What can a binder do with a lysine held out on a surface loop? On this target, the methionine--tRNA ligase of a Patescibacteria group bacterium, that lysine is the most distinctive feature of the site, a positive charge beside small polar loop residues. The chain shown may be only one domain of the enzyme, which joins methionine to its tRNA.

Target sequence: MTIKQKPNVSYDDFLKLDLRVGTIVSADDLENSNKLIKMIVDDGGDKRQIIAGIKKQYKVEDLVGKQVVFIANLEPREIAGLVSNGMILASHTGDDLPVVLIPERAVPDGSQIS

The binder is an antibody Fv with a heavy chain (HC) and a light chain (LC), each numbered sequentially from its first residue.

Starting design, HC then LC: VH: QVQLQESGAELVRPGASVKLSCKASGYTYTYFFMNWVKQRPGQGLEWIGNIYTSNGKTNYNQKFKDKATLTVDKSSNTAYIQLSSPTSEDSAVYYCTRGDEDSQYWGQGTTLTVSA VL: DIQLTQSPALMSASPGEKVTMTCSASSSTELLYWYQQKPRSSPKPWIYLVDDLASGVPARFSGSGSGTSYSLTISSMEAEDAATYYCQQAWSPPYTFGGGTKLELK

Structure prediction before any mutation:
Amino acid sequence: MTIKQKPNVSYDDFLKLDLRVGTIVSADDLENSNKLIKMIVDDGGDKRQIIAGIKKQYKVEDLVGKQVVFIANLEPREIAGLVSNGMILASHTGDDLPVVLIPERAVPDGSQIS
Amino acid sequence: QVQLQESGAELVRPGASVKLSCKASGYTYTYFFMNWVKQRPGQGLEWIGNIYTSNGKTNYNQKFKDKATLTVDKSSNTAYIQLSSPTSEDSAVYYCTRGDEDSQYWGQGTTLTVSA
Amino acid sequence: DIQLTQSPALMSASPGEKVTMTCSASSSTELLYWYQQKPRSSPKPWIYLVDDLASGVPARFSGSGSGTSYSLTISSMEAEDAATYYCQQAWSPPYTFGGGTKLELK
């Protein structure tokens, strides 16, 4: 086992994270990248652009309409010249093959996660 | 295509504050990060910092935090870097760079010479 | 701060030779770029995200690596490849550059 536990955080620190469910309402293959997909995620009140390195695992047509878990209050980041306003949560394995997290069943967009 | 037009070469005396500009045109995305990079003659590249044009939030390399001030004028889509109290160590080419879609674009560079 | 160390600082290659240069990071980075710079010109994006060639970059160039160890390879040196190559990490501010590898035609 090479995975080590991170240091403990307080419950108050966890509460600072704005984790939500949102729906991918559009997705776009980036022509000059083998890794990145550009997505618009709708949380029922806001639409935002999120850039993720999931192209080798996912096709655009398989993403549109999918509900995902994302962090809404991550500061904007520059990724390959694009602005990403949040991050979709995914599992990672030793093969570096990310798998997005989805709600076990459909829930309203904007549902908070705790 | 994105074009970044930087202001012309500057020759200043030590201590005389200077402000360089970088105007973006031809872009698809209105809000972006504008980055600034320093290169002294015969030297490598140093990242100075960036500014997000939507809200003016800056990130600075700590080395430059007391030297450089980044601002943006949203109405003209122009980014600025102001250098306080220049010394000969500030003599360099200053590049602006931003992304648009899946590409990164660099300005032509502005040469600043600080001479007594 | 993530520090990038490029090796070698200076190298020469004859036409047709395979060229490999390295970029080592002081801690793991997921966003690594390479730039080509020729004298009196601005740097040009060369390789995005470890191994994605920028538009117009010849197929003889490739990037590889993960974690803290990255490489740029030219499968067969051409005269036009003589330049200085910089790596940059864009994972965590400050978005530092390596010191550069100057590649000369032998």
């Amino acid at each position: 086992m090479t995975i080590k536990q991170k240091p403990n955080v307080s419950y108050d620190d966890f509460l600072k994270l704005d984790l939500r469910v949102g729906t991918i309402v559009s997705a776009d293959d980036l022509e000059n990248s083998n890794k990145l997909i550009k997505m618009i995620v709708d949380d029922g009140g806001d639409k935002r652009q999120i850039i993720a390195g999931i192209k080798k695992q996912y096709k655009v047509e398989d993403l549109v309409g999918k509900q995902v878990v994302f962090i809404a209050n991550l500061e904007p980041r520059e990724i390959a010249g694009l602005v990403s306003n949040g991050m979709i949560l995914a599992s990672h394995t030793g093969d570096d093959l990310p798998v997005v997290l989805i709600p076990e069943r459909a829930v309203p967009d904007g549902s908070q996660i705790s | 295509q994105v074009q970044l037009q930087e202001s012309g070469a500057e020759l200043v005396r030590p201590g005389a504050s200077v402000k360089l500009s970088c105007k973006a045109s031809g872009y698809t995305y209105t809000y972006f990060f504008m980055n600034w990079v320093k290169q002294r003659p015969g030297q490598g590249l140093e990242w100075i910092g960036n500014i997000y044009t939507s809200n003016g939030k800056t990130n600075y390399n700590q080395k430059f935090k007391d030297k450089a001030t980044l601002t943006v004028d949203k109405s003209s889509n122009t980014a600025y870097i102001q250098l306080s109290s220049p010394t000969s160590e500030d003599s360099a080419v200053y590049y602006c760079t931003r992304g648009d879609e899946d590409s990164q674009y660099w300005g032509q560079g502005t040469t600043l010479t600080v001479s007594a | 701060d993530i520090q990038l160390t490029q090796s070698p600082a200076l190298m020469s290659a004859s036409p047709g030779e395979k060229v490999t240069m390295t970029c080592s990071a002081s801690s793991s980075t997921e966003l690594l770029y390479w730039y080509q710079q020729k004298p009196r010109s601005s740097p040009k994006p060369w390789i995005y995200l470890v191994d994605d060639l920028a538009s117009g970059v010849p197929a003889r160039f490739s990037g590889s690596g993960s974690g803290t160890s990255y490489s740029l390879t030219i499968s067969s040196m051409e005269a036009e490849d003589a330049a200085t190559y910089y790596c940059q990490q864009a994972w965590s501010p400050p978005y530092t550059f390596g010191g550069g590898t100057k590649l000369e035609l032998k």

How far can the answers be trusted? Structures and binding effects alike are computed, and however plausible, none has been measured.

How does the starting design hold the site? The lysine is K35, and LC D51 and D52 both form salt bridges with it. LC D52 also hydrogen-bonds S33. HC F33 packs in a patch made by P76, R77, E78 and V83, HC N35 hydrogen-bonds E78, and HC Y29 reaches K38 and L82. This design is the first incumbent.

What happens in trial 1, when HC F33L in CDR-H1 is joined to LC D52F in CDR-L2?

Result: predicted binding is far weaker, and the incumbent stays. F33 had packed on P76, R77, E78 and V83, while D52 had bonded to S33 and N34 and paired with K35. With both changed, the model finds no reliable placement. A likely reason is that leucine gives up an aromatic ring and phenylalanine a negative charge, but the pair cannot say which loss matters more.

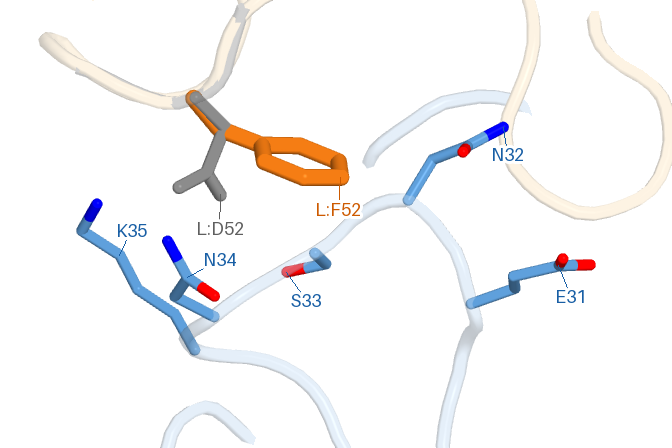
LC D52F laid onto the earlier design's pose, with the old side chain gray, the new one orange and target residues E31, N32, S33, N34 and K35 blue. Each close-up shows one of several predicted models, with close polar atoms joined by dashes; the discussion ignores those that don't recur across predictions.

Trial 2 stays in CDR-H1. What do HC Y29F + T30N do together?

Result: predicted binding is essentially unchanged, so the incumbent is kept. Y29 had hydrogen-bonded K38 and packed on L82, and F29 holds neither steadily. Position 30 has no steady target contact before or after. Phenylalanine lacks tyrosine's hydroxyl, which accounts for the lost hydrogen bond. Elsewhere HC N50 gains a hydrogen bond to E78, which may help offset the loss.

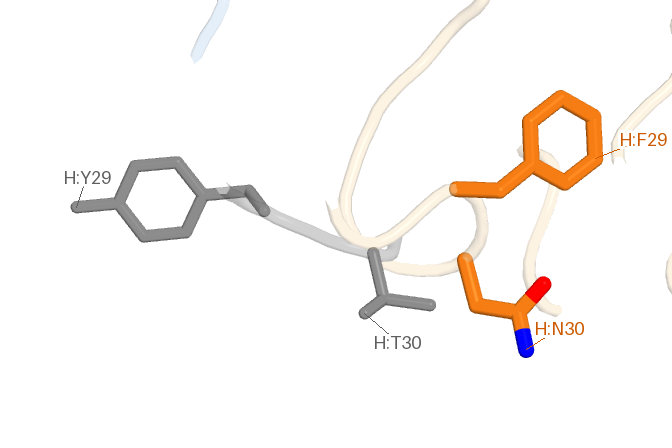
HC Y29F + T30N, with the old binder laid onto the new pose and no target residue close enough to be drawn.

Can CDR-H3 take HC G99D + S103P, the change made in trial 3?

Result: no, predicted binding drops by a large margin and the incumbent remains. G99 had only grazed E78 and G81, and S103 only N32, yet the changed loop has no dependable pose. One possible reason is charge, since D99 would bring a negative group near the negative E78. Proline could equally be at fault, and this trial does not separate them.

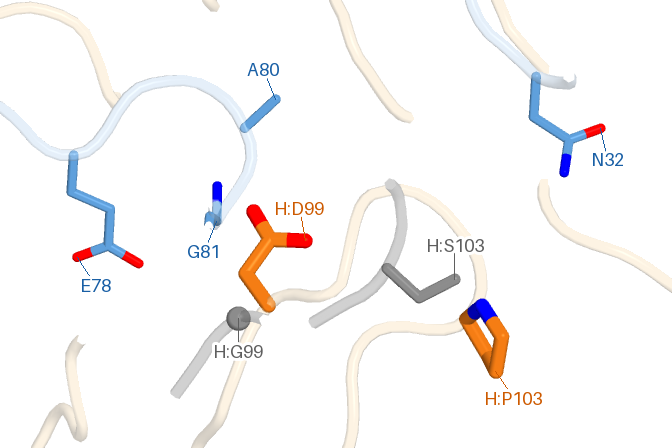
HC G99D + S103P, with target residues N32, E78, A80 and G81.

In trial 4, HC Y29F returns, now beside D100F in CDR-H3. How does this pair fare?

Result: predicted binding is greatly reduced, and the incumbent holds its place. Y29 again gives up K38 and L82, while D100 had made only slight contact with G81. The new complex is not modelled with confidence. Because Y29F was tolerated in trial 2 beside a different partner, suspicion falls on D100F, perhaps because a large aromatic ring crowds the loop, though no variant tests it alone.

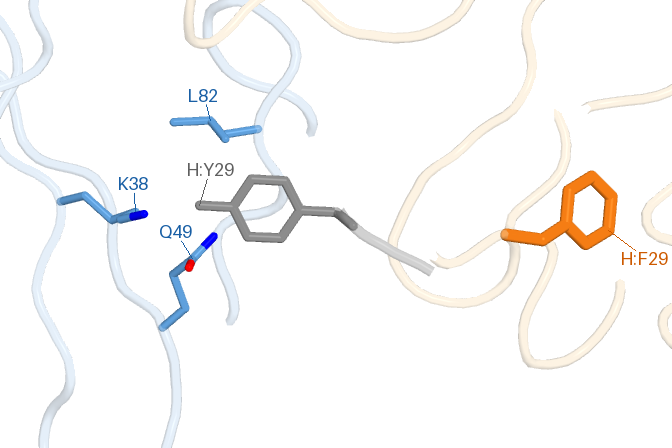
HC Y29F laid onto the earlier design's pose, with target residues K38, Q49 and L82.

What does one change in CDR-L3, LC P93Y, do in trial 5?

Result: predicted binding is far stronger, and this design becomes the incumbent. Neither P93 nor Y93 has a steady target contact, so the gain must be indirect. Around it, HC N50 now hydrogen-bonds E78, HC D100 pairs backbone to backbone with G81, and LC Y33 packs on A80. In exchange, HC D102 loses its bond to the N32 backbone and LC W91 its packing on R77. The contacts show what shifted, but not why tyrosine causes it.

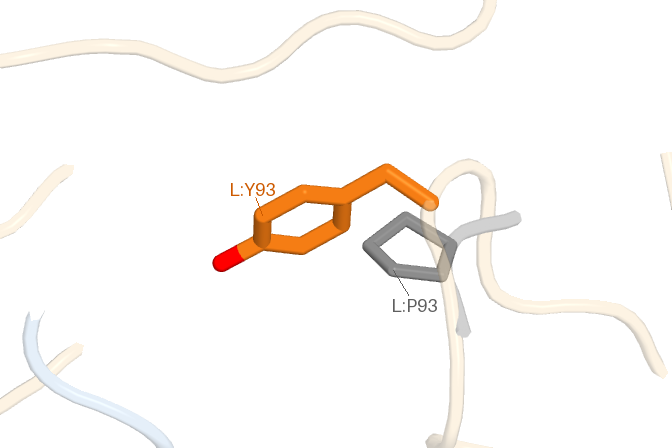
LC P93Y, with no target residue close enough to be drawn.

Trial 6 goes back to the CDR-H3 glycine. What does HC G99N bring?

Result: much weaker predicted binding, so the incumbent is unchanged. This comes despite new contacts: N99 hydrogen-bonds E78 and packs on G81, and HC E101 pairs with K38. Lost are the HC Y29 bond to K38, the HC N50 bond to E78 and the HC D100 backbone pairing with G81. Asparagine is bulkier than glycine, and probably displaces neighbours that were already well placed.

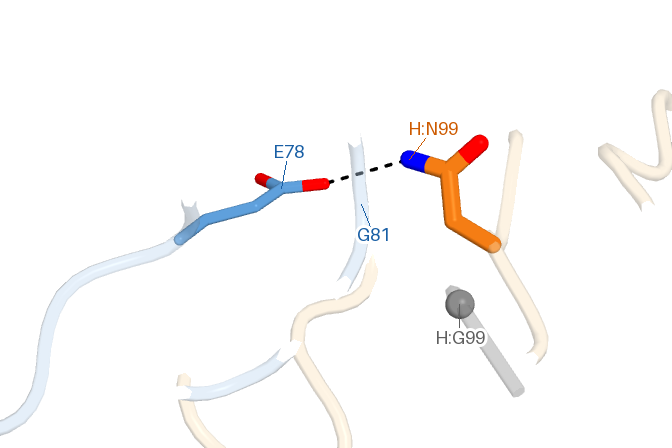
HC G99N, with target residues E78 and G81.

What does HC F33L do on its own, in trial 7?

Result: predicted binding falls steeply, and the incumbent stands. F33 had packed on P76, R77, E78 and V83, whereas L33 leaves the model without a trustworthy pose. Leucine is also hydrophobic, so the missing piece is plausibly the flat aromatic surface. This change alone is enough to do the harm, which leaves the part played by LC D52F in trial 1 open.

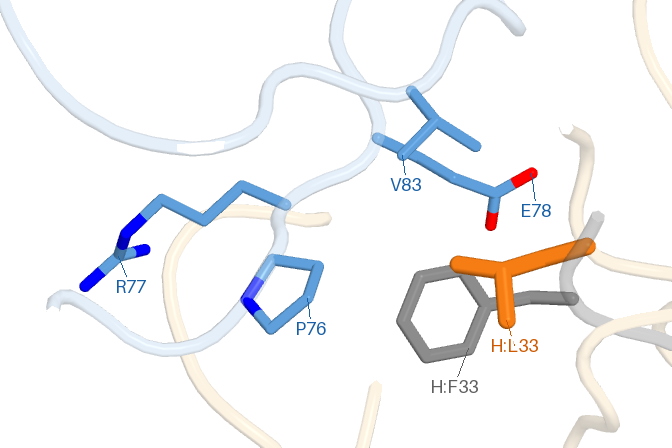
HC F33L, with target residues P76, R77, E78 and V83.

Can a larger ring serve in CDR-L1? Trial 8 makes LC Y33W.

Result: predicted binding is weaker, and the incumbent is retained. Y33 had both packed on A80 and hydrogen-bonded its backbone, but W33 only packs. Tryptophan has no hydroxyl, and its greater size may also unsettle the surroundings: HC D100 loses its pairing with G81, LC D52 loses S33, and HC D102 comes close to E31, a like charge.

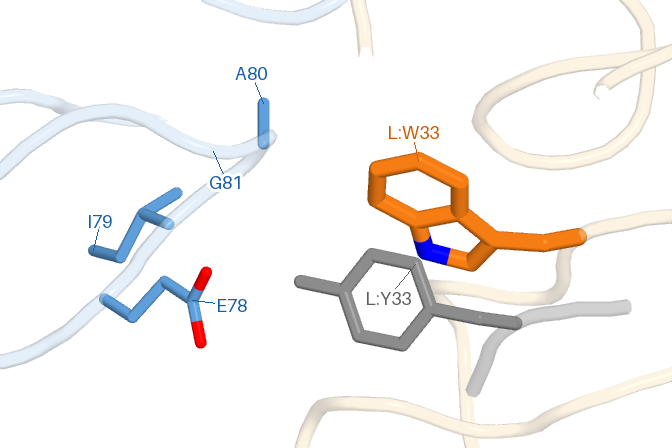
LC Y33W, with target residues E78, I79, A80 and G81.

Trial 9 changes two heavy-chain residues at the edge of the contact, HC Y31N + Q104I. What follows?

Result: predicted binding is improved, and the pair is carried forward as the new incumbent. N31 grazes V83 just as Y31 did, and I104 lightly meets A80 and G81 where Q104 touched only G81. HC E101 gains a backbone pairing with L82, although HC Y29 stops packing on L82. Isoleucine may suit the nonpolar A80 better than glutamine does, but the two changes are not separated.

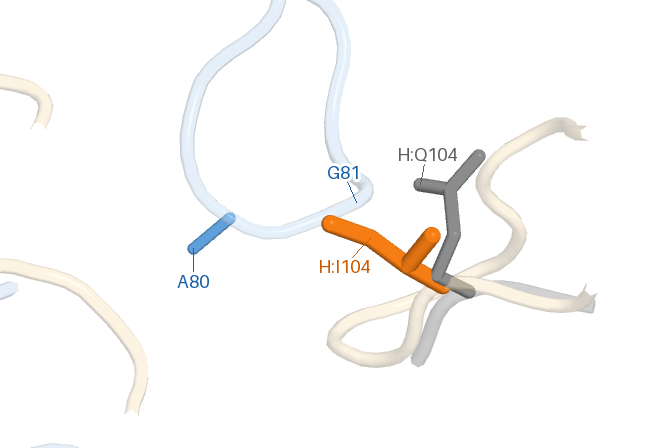
HC Q104I, with target residues A80 and G81.

What if two acidic residues become hydrophobic, as in trial 10 with HC E101M + LC D52I?

Result: predicted binding is far weaker, and the incumbent stays. D52 had hydrogen-bonded S33 and N34 and formed a salt bridge with K35, while I52 only skims N32 and S33. HC M101 loses the backbone pairing with L82. Isoleucine cannot answer the charge on K35, a likely part of the damage, though the share due to E101M is unknown.

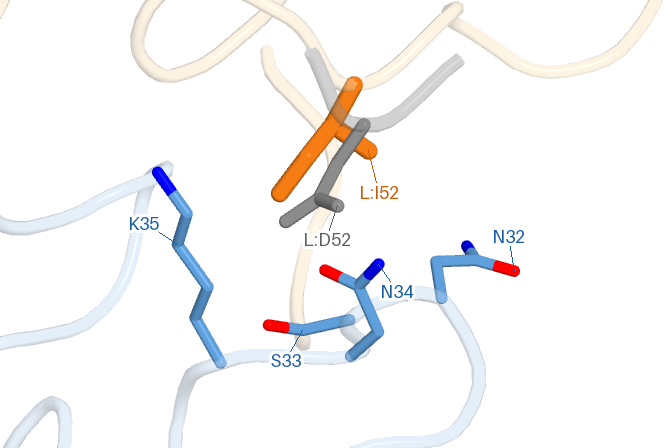
LC D52I, with target residues N32, S33, N34 and K35.

In trial 11, HC Y29S is paired with N50D in CDR-H2. Does the site notice?

Result: hardly, as predicted binding is about the same, and the incumbent is kept. The hydrogen bonds from Y29 to K38 and from N50 to E78 both disappear, and LC Y95 loses its own bond to E78. In return HC E101 forms a salt bridge with K38, and HC I104 packs on A80. These gains perhaps balance the losses.

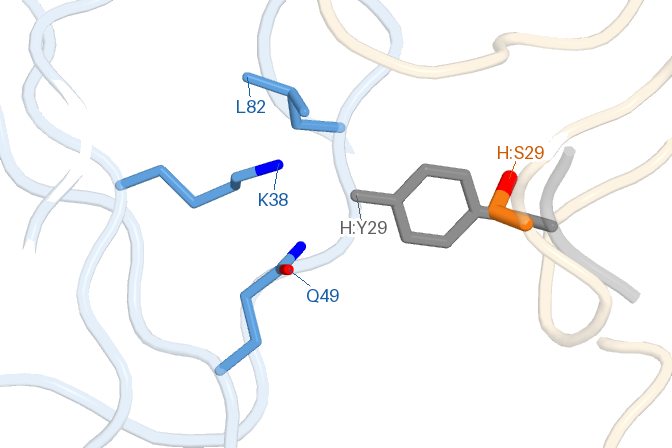
HC Y29S, with target residues K38, Q49 and L82.

Trial 12 removes one acid and adds another, with HC D102N + LC W91E. Where does that lead?

Result: predicted binding is stronger, and this design takes over as the incumbent. D102 had bonded to and packed on N32, whereas N102 packs on L82. At LC 91 the backbone keeps its hydrogen bond to R77, and the new glutamate side chain adds a salt bridge to the same residue. Opposite charges plausibly help there, but credit for the gain is shared.

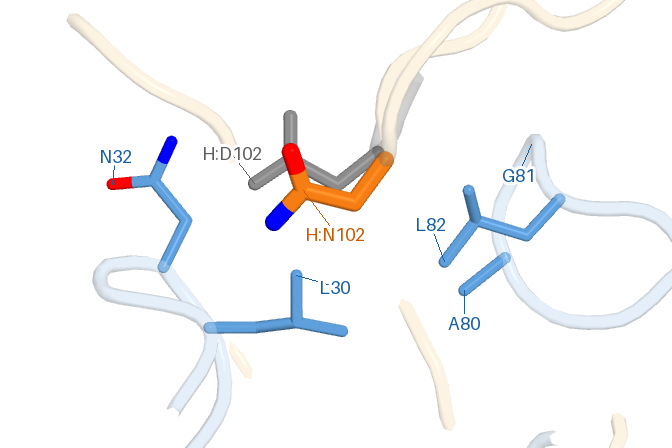
HC D102N, with target residues L30, N32, A80, G81 and L82.

What does a reversed charge do in trial 13, with HC E101K + LC A90G?

Result: predicted binding is unchanged, and the incumbent remains. E101 had lightly touched K38, A80, G81 and L82, while K101 pairs with L82 through its backbone. G90 grazes R77 and E78. That backbone contact does not depend on the side chain's charge, which may be why the swap is tolerated.

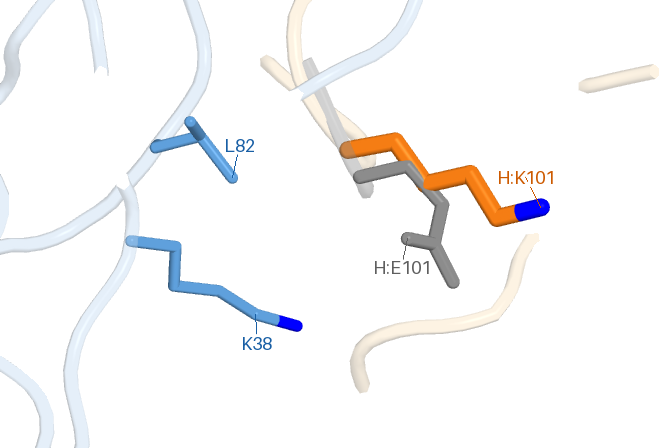
HC E101K, with target residues K38 and L82.

How does trial 14, HC G56D + D100H, compare?

Result: level with the incumbent in predicted binding, so nothing is carried forward. Position 56 has no steady target contact either way, and H100 keeps the backbone pairing with G81 that D100 made. HC Y29 loses its bond to K38. Keeping the G81 pairing probably matters more than the side chain at 100 here.

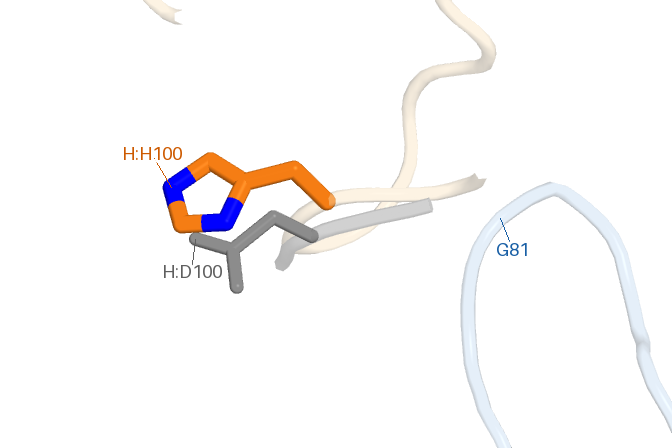
HC D100H, with target residue G81.

Does HC E101K behave differently beside LC V50I, its partner in trial 15?

Result: predicted binding again shows no real change, and the incumbent stays. K101 pairs with L82 through its backbone as before, I50 only brushes K35, and LC L49 adds packing on K35. Isoleucine closely resembles valine, so a small effect is unsurprising.

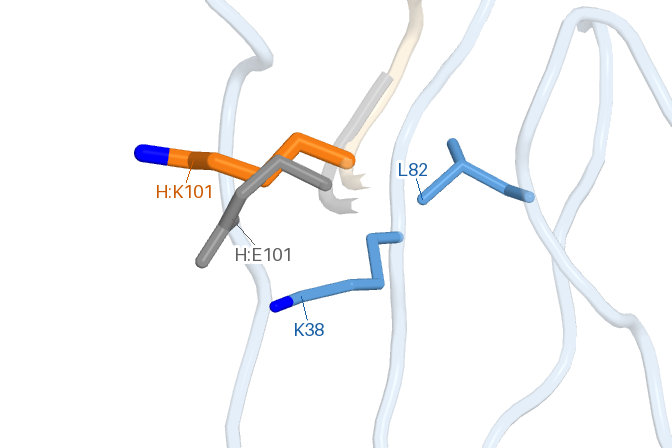
HC E101K, with target residues K38 and L82.

Which design finishes best? It is the incumbent from trial 12, carrying HC Y31N, Q104I and D102N with LC W91E and P93Y. Its predicted binding is far stronger than the starting design's, and its modelled interface is confident.

Final design, HC then LC: VH: QVQLQESGAELVRPGASVKLSCKASGYTYTNFFMNWVKQRPGQGLEWIGNIYTSNGKTNYNQKFKDKATLTVDKSSNTAYIQLSSPTSEDSAVYYCTRGDENSIYWGQGTTLTVSA VL: DIQLTQSPALMSASPGEKVTMTCSASSSTELLYWYQQKPRSSPKPWIYLVDDLASGVPARFSGSGSGTSYSLTISSMEAEDAATYYCQQAESYPYTFGGGTKLELK

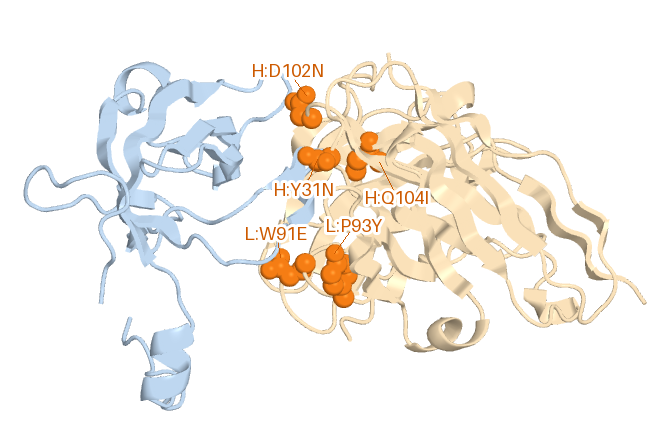
The whole final complex, target pale blue and binder pale orange, with the side chains that differ from the start as orange spheres.

What, then, does this target want from a binder? The predictions favor an aromatic ring at HC 33, against P76, E78 and V83, where leucine fails even alone. They favor glycine at HC 99, since asparagine alone is costly, and tyrosine at LC 33, which both packs on A80 and bonds to its backbone. K35 is best met with acid: LC D51, never varied, and D52, whose hydrophobic replacements appear only in poor pairs. Glutamate at LC 91 suits R77, and tyrosine at LC 93 helps without steady contact, though the first came with HC D102N. HC 29 and 101 look forgiving, with the caution that E101M sat in a failed pair. At HC 100, histidine is tolerated in a pair, while phenylalanine is suspect. What to avoid is bulk at HC 99, loss of the ring at HC 33, and, more tentatively, loss of charge beside K35.